# A minibinder against a Brevibacillus N-acetylmuramoyl-L-alanine amidase

The starting design was a 71-residue minibinder with four helices, modelled against an N-acetylmuramoyl-L-alanine amidase from Brevibacillus.

Target sequence: MKKQTINFSILCALLSGVTMPSLITNPTAVYASPQSQQDLVKWFKEAADEYNVPLELLISIGWVESRLNDHDGEPNNINGYGFMNLVSNPERKTLEEASEITGISIDELKTSTQSNIKGGAAILSKYQQEITENKDNSKDYKDWLEAVKLYSGADSDDISTSYAEDVFSLIENDLIDLSSEELVKPSQVDVDEYQIMAGPPELDIKWVPAHKSNYDSTKRSAKDITHLVIHVMQGTYTGSISWAQKNHGSKGASSAHYYVSDDGDITQMVDDRHIAYHARSANPYTIGIEHEGYVDEPKWFTNIMYRESAKLAAMLAYTYDIPVNRKHIKGHSEYPNQTHTDPGKYWDWDYYMKKVKVYYDKFEDDGRY

Starting design: MKQEDLANLAIFAEKRGDDELAAQIRDNFDPDDEDEEIPGSPGSLAEAAKELYPDVSDEEIEEFIEKMRRG

Predicted starting complex, target first:
Amino acid sequence: MKKQTINFSILCALLSGVTMPSLITNPTAVYASPQSQQDLVKWFKEAADEYNVPLELLISIGWVESRLNDHDGEPNNINGYGFMNLVSNPERKTLEEASEITGISIDELKTSTQSNIKGGAAILSKYQQEITENKDNSKDYKDWLEAVKLYSGADSDDISTSYAEDVFSLIENDLIDLSSEELVKPSQVDVDEYQIMAGPPELDIKWVPAHKSNYDSTKRSAKDITHLVIHVMQGTYTGSISWAQKNHGSKGASSAHYYVSDDGDITQMVDDRHIAYHARSANPYTIGIEHEGYVDEPKWFTNIMYRESAKLAAMLAYTYDIPVNRKHIKGHSEYPNQTHTDPGKYWDWDYYMKKVKVYYDKFEDDGRY
Amino acid sequence: MKQEDLANLAIFAEKRGDDELAAQIRDNFDPDDEDEEIPGSPGSLAEAAKELYPDVSDEEIEEFIEKMRRG
């Protein structure tokens, strides 16, 4: 084994500093037209009636899974499709199951929102029938807790419970209106800096370990962690966590350290001192933070998500002596040798970095938020 | 090669038990300029790894690089 000190010439760096351009975004909500909303209501009602599922439950699941965007029939990061996120991957086959139950072709389930909604209703009804041992389906959405948890596809009880709480909260608070109004969840309400400074709760970070094939367990020192990478999942929080828990072979291996929902929930999946597979050649010196949603859909980038992610980023920056600036807290697309475009143009960097700085200063002063 | 390749090279040395060499490599990583080319350096991470460990096969080096660049 050769043991040599690195030649000083191999380590020389004489290039001028390069300033990465920041992507400035101003999120704008996108809403269906009145005519298409009437079609959506009809489609949900027909599917709910056909499969004997509560209408409000079916609508709420559709919102949670897609924010009522069919993505033009394109797959998400776990190969899920449409409003109801019907998936076809090695671990979950709800697209194939829906096709079998409904008699609708797989291609039609991928590309027709009406058919996709029927597929979701069929799957939800199947789960309820299995749980109740084929009793008549209850019309009370509150009796569907276990079926909703199964629909999430989450392996962790903490994650499936959180998913079900989101689904039921939307119903209980009447926060989904397909008729034409802008939909506002309580977790999407702007929380100004005064309320934050008045002592919001500490971070509650769940631990759900990624599959060992999705990270490198070489333990790096705290000094080696010099940057944070901001990602967008191109998918859902629950789906992304479930995906990182599975073996996808060497070519499909991926994970991040932290996963943040648009409701501000945080799950850690990889130890900070391990190397998550999230940013290619940047993996060895970074911590990856994933954010729920899609780069072209600003409705996912809620104020509560920015707030809770900024608390996380501030804690990590303090812990690892990462300077709070755009050189060291950057989007996935801003690192060398990347093919991904996230977090995209709708990520509000000025807003986010202001939040990070506020929480960093509090944490530095108090050791808490 | 780029500054960020030093972070990858340090992991390669550490996996081989060369903790002192890994630390020396990391001390030369400039986190303010991770995308900057290193003048006079080998053209690639693979070439740098081969210079440090000429007895390690090219295949083993490429497997490491593939693994570390996932995501």
């Amino acid at each position: 084994m050769k043991k040599q000190t690195i030649n000083f010439s191999i380590l020389c760096a004489l290039l001028s500093g390069v300033t990465m351009p920041s992507l400035i975004t101003n999120p704008t909500a996108v809403y269906a037209s009145p005519q298409s909303q009437q079609d959506l209501v009809k489609w949900f009602k027909e599917a709910a009636d056909e499969y004997n599922v509560p209408l409000e439950l079916l609508i709420s699941i559709g919102w949670v899974e897609s924010r009522l965007n069919d993505h033009d029939g394109e797959p998400n990061n776990i190969n899920g499709y449409g409003f109801m996120n019907l998936v076809s991957n090695p671990e979950r086959k709800t697209l194939e199951e829906a096709s079998e139950i409904t008699g609708i072709s797989i291609d039609e389930l991928k590309t027709s929102t009406q058919s996709n909604i029927k597929g979701g209703a069929a799957i939800l009804s199947k789960y309820q029938q299995e749980i109740t041992e084929n009793k008549d389906n209850s019309k009370d959405y509150k009796d569907w807790l276990e079926a909703v948890k199964l629909y999430s596809g989450a392996d962790s009880d903490d994650i499936s419970t959180s998913y079900a709480e989101d689904v039921f909260s939307l119903i209980e608070n009447d926060l989904i209106d397909l008729s034409s109004e802008e939909l506002v969840k309580p977790s999407q309400v702007d929380v100004d800096e005064y309320q934050i400074m008045a002592g919001p709760p500490e971070l509650d970070i769940k631990w759900v370990p990624a599959h060992k094939s999705n990270y490198d367990s070489t333990k790096r020192s705290a000094k080696d962690i010099t940057h944070l990478v901001i990602h967008v999942m191109q998918g859902t929080y629950t789906g992304s966590i479930s995906w990182a828990q599975k073996n996808h072979g060497s070519k499909g291996a991926s994970s991040a350290h932290y996963y943040v929902s648009d409701d501000g929930d945080i799950t850690q999946m990889v130890d900070d001192r391990h190397i998550a597979y999230h940013a290619r050649s940047a993996n060895p010196y970074t911590i990856g933070i994933e954010h729920e949603g899609y780069v072209d859909e600003p409705k996912w980038f809620t104020n509560i998500m920015y707030r809770e992610s900024a608390k996380l980023a501030a804690m990590l920056a303090y812990t690892y002596d990462i300077p709070v600036n755009r050189k060291h807290i950057k989007g996935h697309s801003e690192y060398p040798n990347q093919t991904h475009t996230d977090p995209g143009k709708y990520w509000d960097w000025d807003y986010y970095m202001k939040k990070v700085k506020v929480y960093y200063d509090k944490f530095e002063d108090d050791g808490r938020y | 090669m780029k500054q960020e390749d030093l972070a990858n090279l340090a992991i390669f040395a550490e996996k081989r038990g060369d903790d002192e060499l890994a630390a020396q490599i990391r001390d030369n990583f400039d986190p303010d300029d991770e995308d900057e080319e290193i003048p006079g350096s080998p053209g690639s991470l693979a070439e740098a790894a081969k210079e440090l460990y000429p007895d390690v096969s090219d295949e083993e080096i490429e497997e490491f690089i593939e693994k570390m660049r996932r995501g």

The binder's first helix lay across target loops containing T218, I275 and S281 to Y285. Its second helix and the following loop reached target D224 to H227 and H328 to P336, while its C-terminal end sat by target S250, Y277 and R280. The target's N-terminal stretch also touched the binder.

All structures and effects described here were predicted by computer, not measured. Each trial was built on and compared with the incumbent, the best design up to that point.

## Trial 1: E14K

Changing E to K at position 14 improved predicted binding. In the first helix, E14 had only grazed target T218 and K219, whereas K14 packed against T218. Lysine's longer chain may reach the threonine more easily, and the change removed a negative charge near target D216. Binder R26 also gained a hydrogen bond to the backbone of target D224. This design became the incumbent.

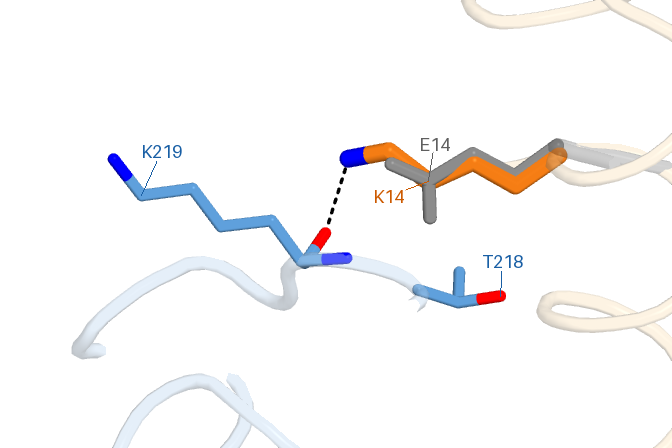
E14K beside target T218 and K219, with the old side chain in gray, the new one in orange and target residues in blue. The close-ups each come from a single predicted structure, whose polar contacts are dashed; the text follows the consensus of the predictions, so the two can differ.

## Trial 2: L52W

With L changed to W at position 52, the design ranked lower. L52, in the third helix, had packed against target F8, but the tryptophan made no lasting contact. The binder shifted and R26 lost its hydrogen bond to the target D224 backbone, although R69 gained one to target R280. The large ring may have fitted poorly in leucine's place.

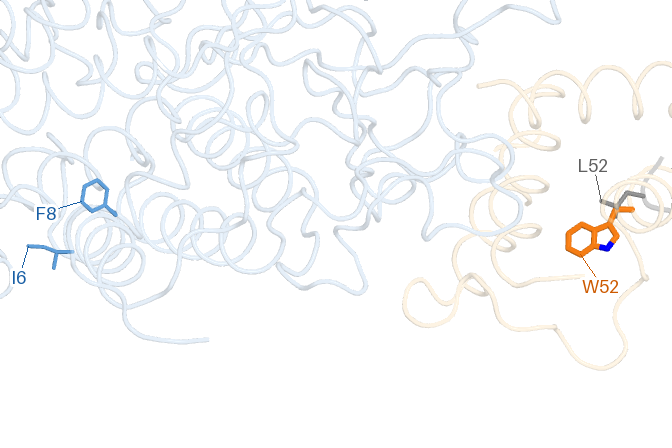
L52W with target I6 and F8.

## Trial 3: A7R

The change from A to R at position 7 sharply reduced predicted binding. A7 had packed against target Y285 from the first helix, and the variant could not be placed reliably on the target. Alanine lets a helix lie close to an aromatic ring, so a long, charged arginine probably had no room.

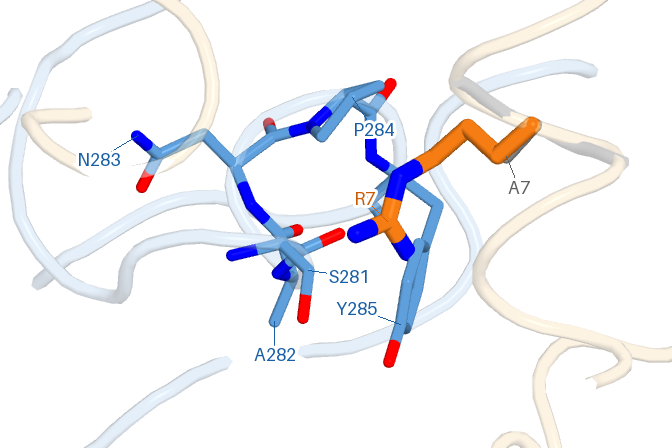
A7R laid onto the earlier design's pose, with target S281 to Y285.

## Trial 4: P54A

Predicted binding was essentially unchanged by P to A at position 54. Neither residue made lasting contact with the target from this loop, which apparently did not need proline's rigidity. Binder R70 gained a hydrogen bond to target Y277 without evident benefit, and the incumbent stayed.

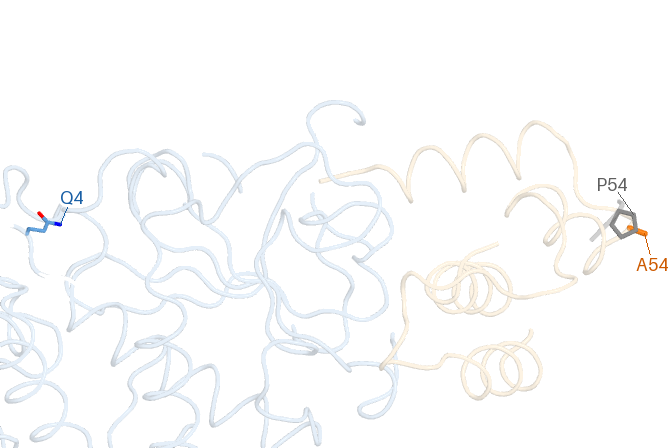
P54A with target Q4.

## Trial 5: Q3R and I38T

Q to R at position 3, together with I to T at position 38, gave a far poorer predicted binder. Q3 in the first helix had only brushed target L14, as had loop residue I38 with target A13. The variant had no dependable modelled position. Such faint contacts do not explain the drop, and neither change can be singled out.

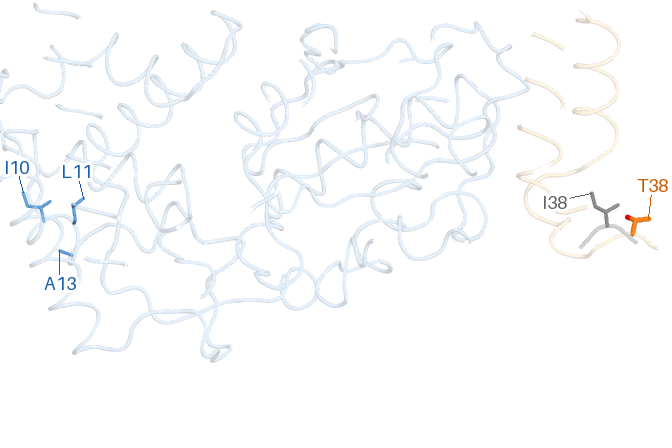
I38T with target I10, L11 and A13.

## Trial 6: E4S and N28W

The design with E to S at position 4 and N to W at position 28 ranked lower. From the first helix, E4 had hydrogen-bonded to target S281 and Y285 and packed against both and P336. Serine kept only the Y285 packing, probably being too short for the rest. In the second helix, N28 had grazed target L14, and W28 found no steady partner.

The binder shifted, and R26 traded its hydrogen bond to the target D224 backbone for contacts with target S221 and K223. The losses at position 4 are a plausible cause, though the change was not tested alone.

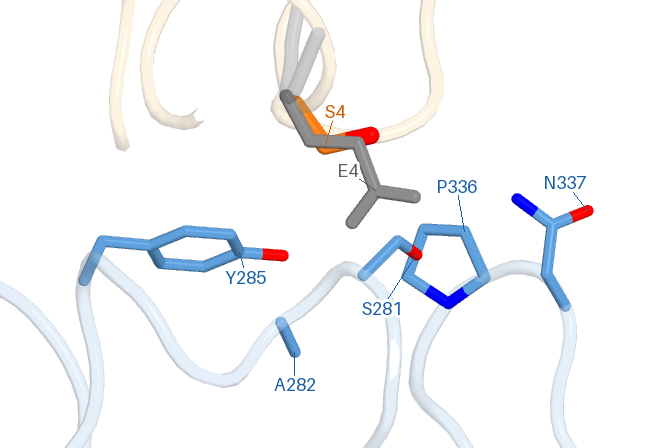
E4S with target S281, A282, Y285, P336 and N337.

## Trial 7: D30T

Changing D to T at position 30 reduced predicted binding. Neither loop residue held a target contact, yet the binder moved, and new contacts from its M68 and R69 did not compensate. The contacts leave this result unexplained. Aspartate may have helped shape the loop, whose neighboring F29 and P31 did touch the target.

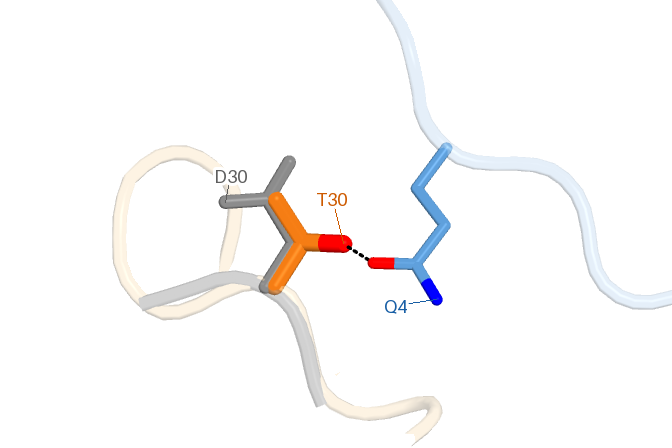
D30T near target Q4, with the old binder laid onto the new pose.

## Trial 8: R69N and R70Y

R to N at position 69 and R to Y at position 70 together made a better predicted binder. At the end of the fourth helix, R69 had scarcely met target R280. As the binder settled differently, N69 packed against R280 and hydrogen-bonded to it and to target N337. Y70 kept the arginine's hydrogen bonds to target S250, R280 and N283 and its packing on S250 and Y277, and added packing on A253.

Neutral residues may suit the surroundings of the positively charged R280 better, with the amide supplying hydrogen bonds and the ring a broad packing surface. The pair shared the credit and entered the incumbent.

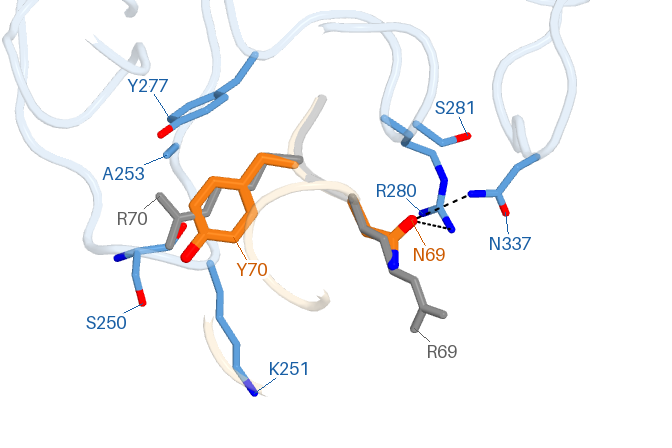
R69N and R70Y with target S250, K251, A253, Y277, R280, S281 and N337.

## Trial 9: E4Q and I11V

E to Q at position 4 with I to V at position 11 left predicted binding about the same. Q4 reproduced the glutamate's contacts with target S281, Y285 and P336, suggesting that reach and hydrogen bonding mattered more than charge. Further along the helix, the smaller V11 kept target I275 and P284 but lost T218. Binder E34 gained a hydrogen bond to target Y285 and packing on Y335. Neither change was kept.

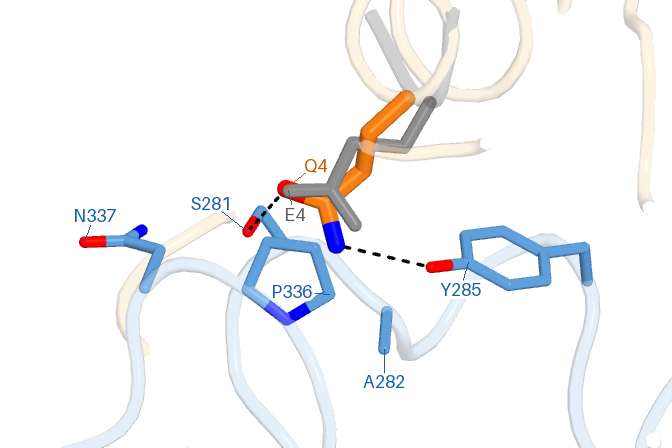
E4Q with target S281, A282, Y285, P336 and N337.

## Trial 10: P31L

P to L at position 31 ranked lower. Leucine retained this loop position's packing on target T226 and backbone hydrogen bond to H227, and also reached Y285. However, the binder shifted. Its R26 gained packing on target K223 but lost the hydrogen bond to the D224 backbone, and its D27 lost a salt bridge with K223. Proline's stiffness may have kept the adjoining second helix aligned.

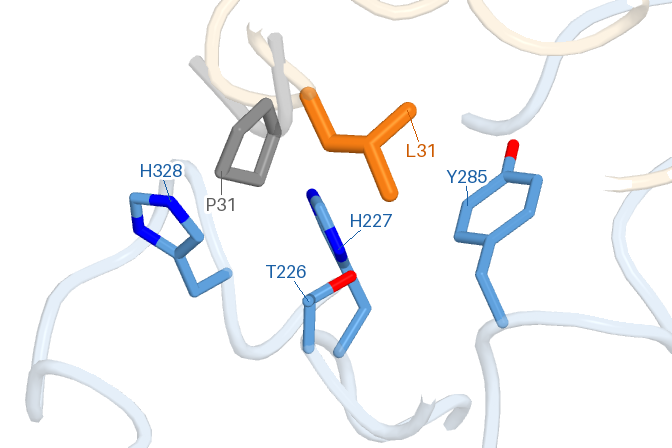
P31L with target T226, H227, Y285 and H328.

## Trial 11: R26K

Predicted binding was reduced by R to K at position 26. From the second helix, lysine kept the packing and salt bridge with target D224 but lost the hydrogen bond to its backbone. The binder moved, and its D32 gained a backbone hydrogen bond to target K327. Charge alone seemed insufficient, since arginine's branched tip can engage a side chain and a backbone at once more readily than lysine's single amine.

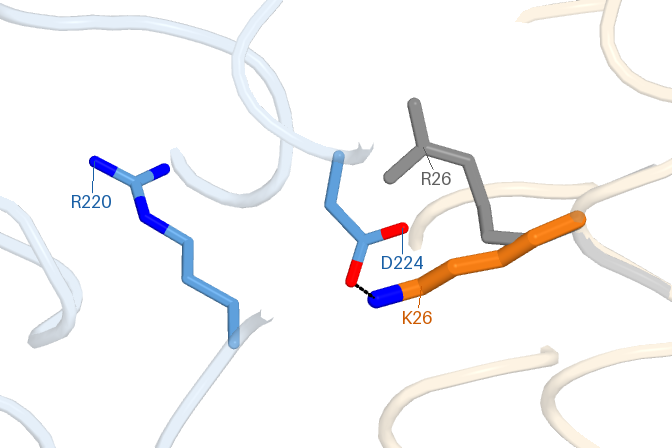
R26K near target R220 and D224, with the old binder laid onto the new pose.

## Trial 12: N28Q and D33E

Changing N to Q at position 28 and D to E at position 33 improved predicted binding. Position 28 had no lasting target contact before or after. In the loop, D33 had none either, while E33 just reached target K327, and the binder shifted. Glutamine generally suits helices better than asparagine, and the longer acid may feel the lysine's charge, but the contacts explain little of the gain. Both changes joined the incumbent.

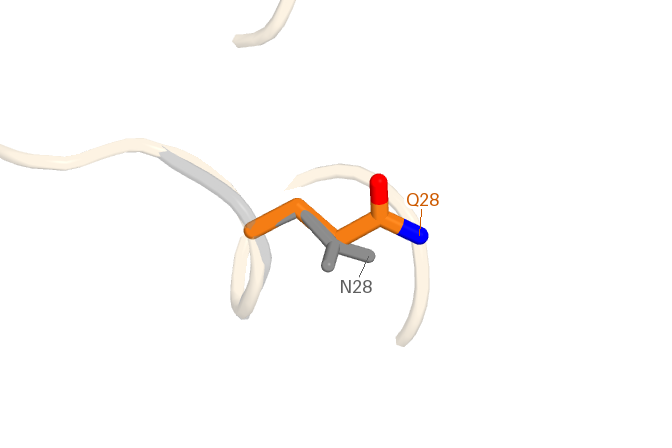
N28Q, with no target residue close enough to be drawn.

## Trial 13: A7S and E34Y

A to S at position 7 combined with E to Y at position 34 ranked far lower. S7 still packed against target Y285. Loop residue E34 had packed on target Y285 and P336 and formed a salt bridge with K330. Tyrosine spread further, onto target H227, K330 and Y335, but could not form that bridge. The binder shifted, and its D35 left target P336. The lost charge pair, the bulky ring or a polar group at position 7 could each have contributed.

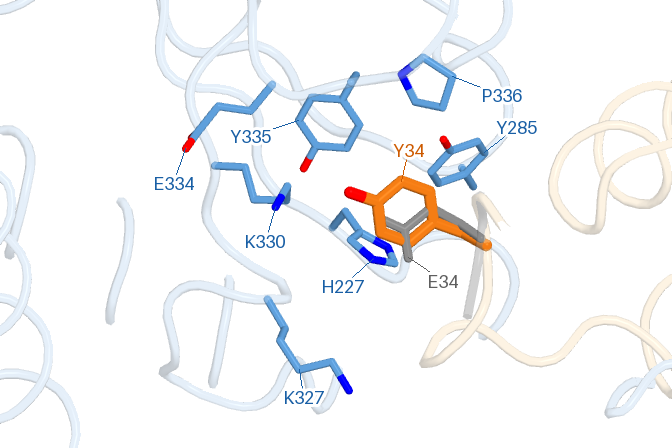
E34Y with target H227, Y285, K327, K330 and E334 to P336, with the old binder laid onto the new pose.

## Trial 14: N69R and Y70A

N to R at position 69 with Y to A at position 70 produced a poorer predicted binder. R69 packed on target R280 and S281 but lacked the asparagine's hydrogen bonds to R280 and N337. A70 kept the backbone hydrogen bonds and the packing on target Y277, but no longer reached S250 or A253. Binder M68 gained contacts with target I275 and N283, while I11 lost target P284. The result supported the N69 and Y70 pair without separating their roles.

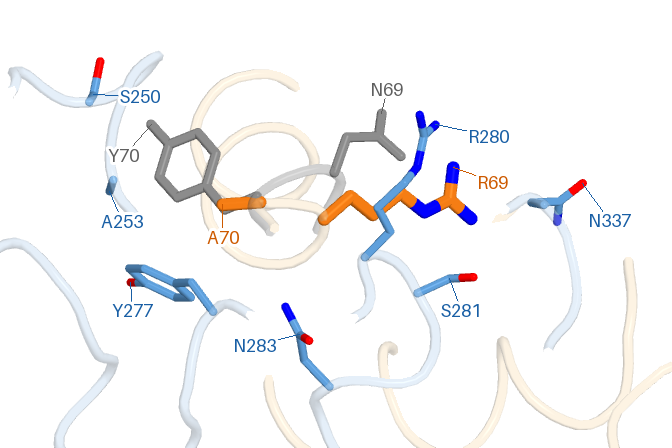
N69R and Y70A with target S250, A253, Y277, R280, S281, N283 and N337.

## The best design

The design from trial 12 was the best overall, carrying E14K, N28Q, D33E, R69N and R70Y. It was a far better predicted binder than the starting design, and its interface was modelled with confidence.

Final design: MKQEDLANLAIFAKKRGDDELAAQIRDQFDPDEEDEEIPGSPGSLAEAAKELYPDVSDEEIEEFIEKMNYG

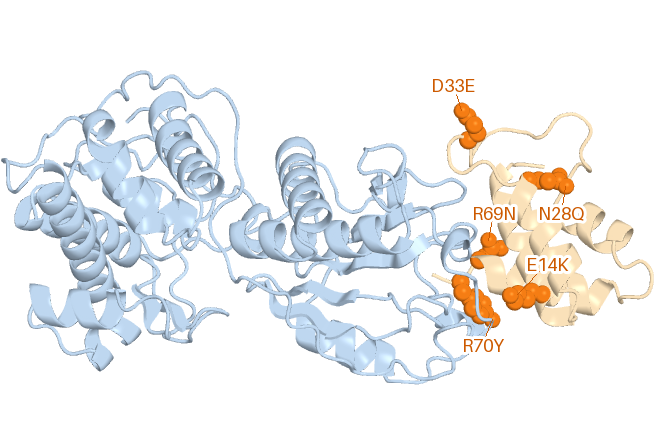
The final complex, with the target in pale blue, the binder in pale orange and side chains that differ from the start as orange spheres.

## What the predictions favored

On the binder's first helix, the predictions favored a long hydrogen-bonding residue, E or Q, at position 4 and a small alanine at position 7, both against target Y285. An aliphatic residue at position 11 covered target I275 and P284, and lysine was preferred to glutamate at position 14 beside target T218. Binder N8 and K15, which were never varied, added polar contacts with target S281 and D216 respectively.

In the middle of the binder, they favored arginine at position 26 for target D224, D30 and P31 in the loop, and probably an acid at position 34 for target K330. Q28 and E33 helped as a pair, for unclear reasons. At the C-terminal end, they favored an amide at position 69 by target R280 and N337, together with an aromatic ring at position 70 against target S250, A253 and Y277.

The changes to avoid were arginine at position 7, tryptophan at 52, lysine at 26, threonine at 30 and leucine at 31, along with the pairs Q3R with I38T, E4S with N28W, A7S with E34Y, and N69R with Y70A. Extra packing did not reliably improve predicted binding when it came at the cost of existing hydrogen bonds or salt bridges.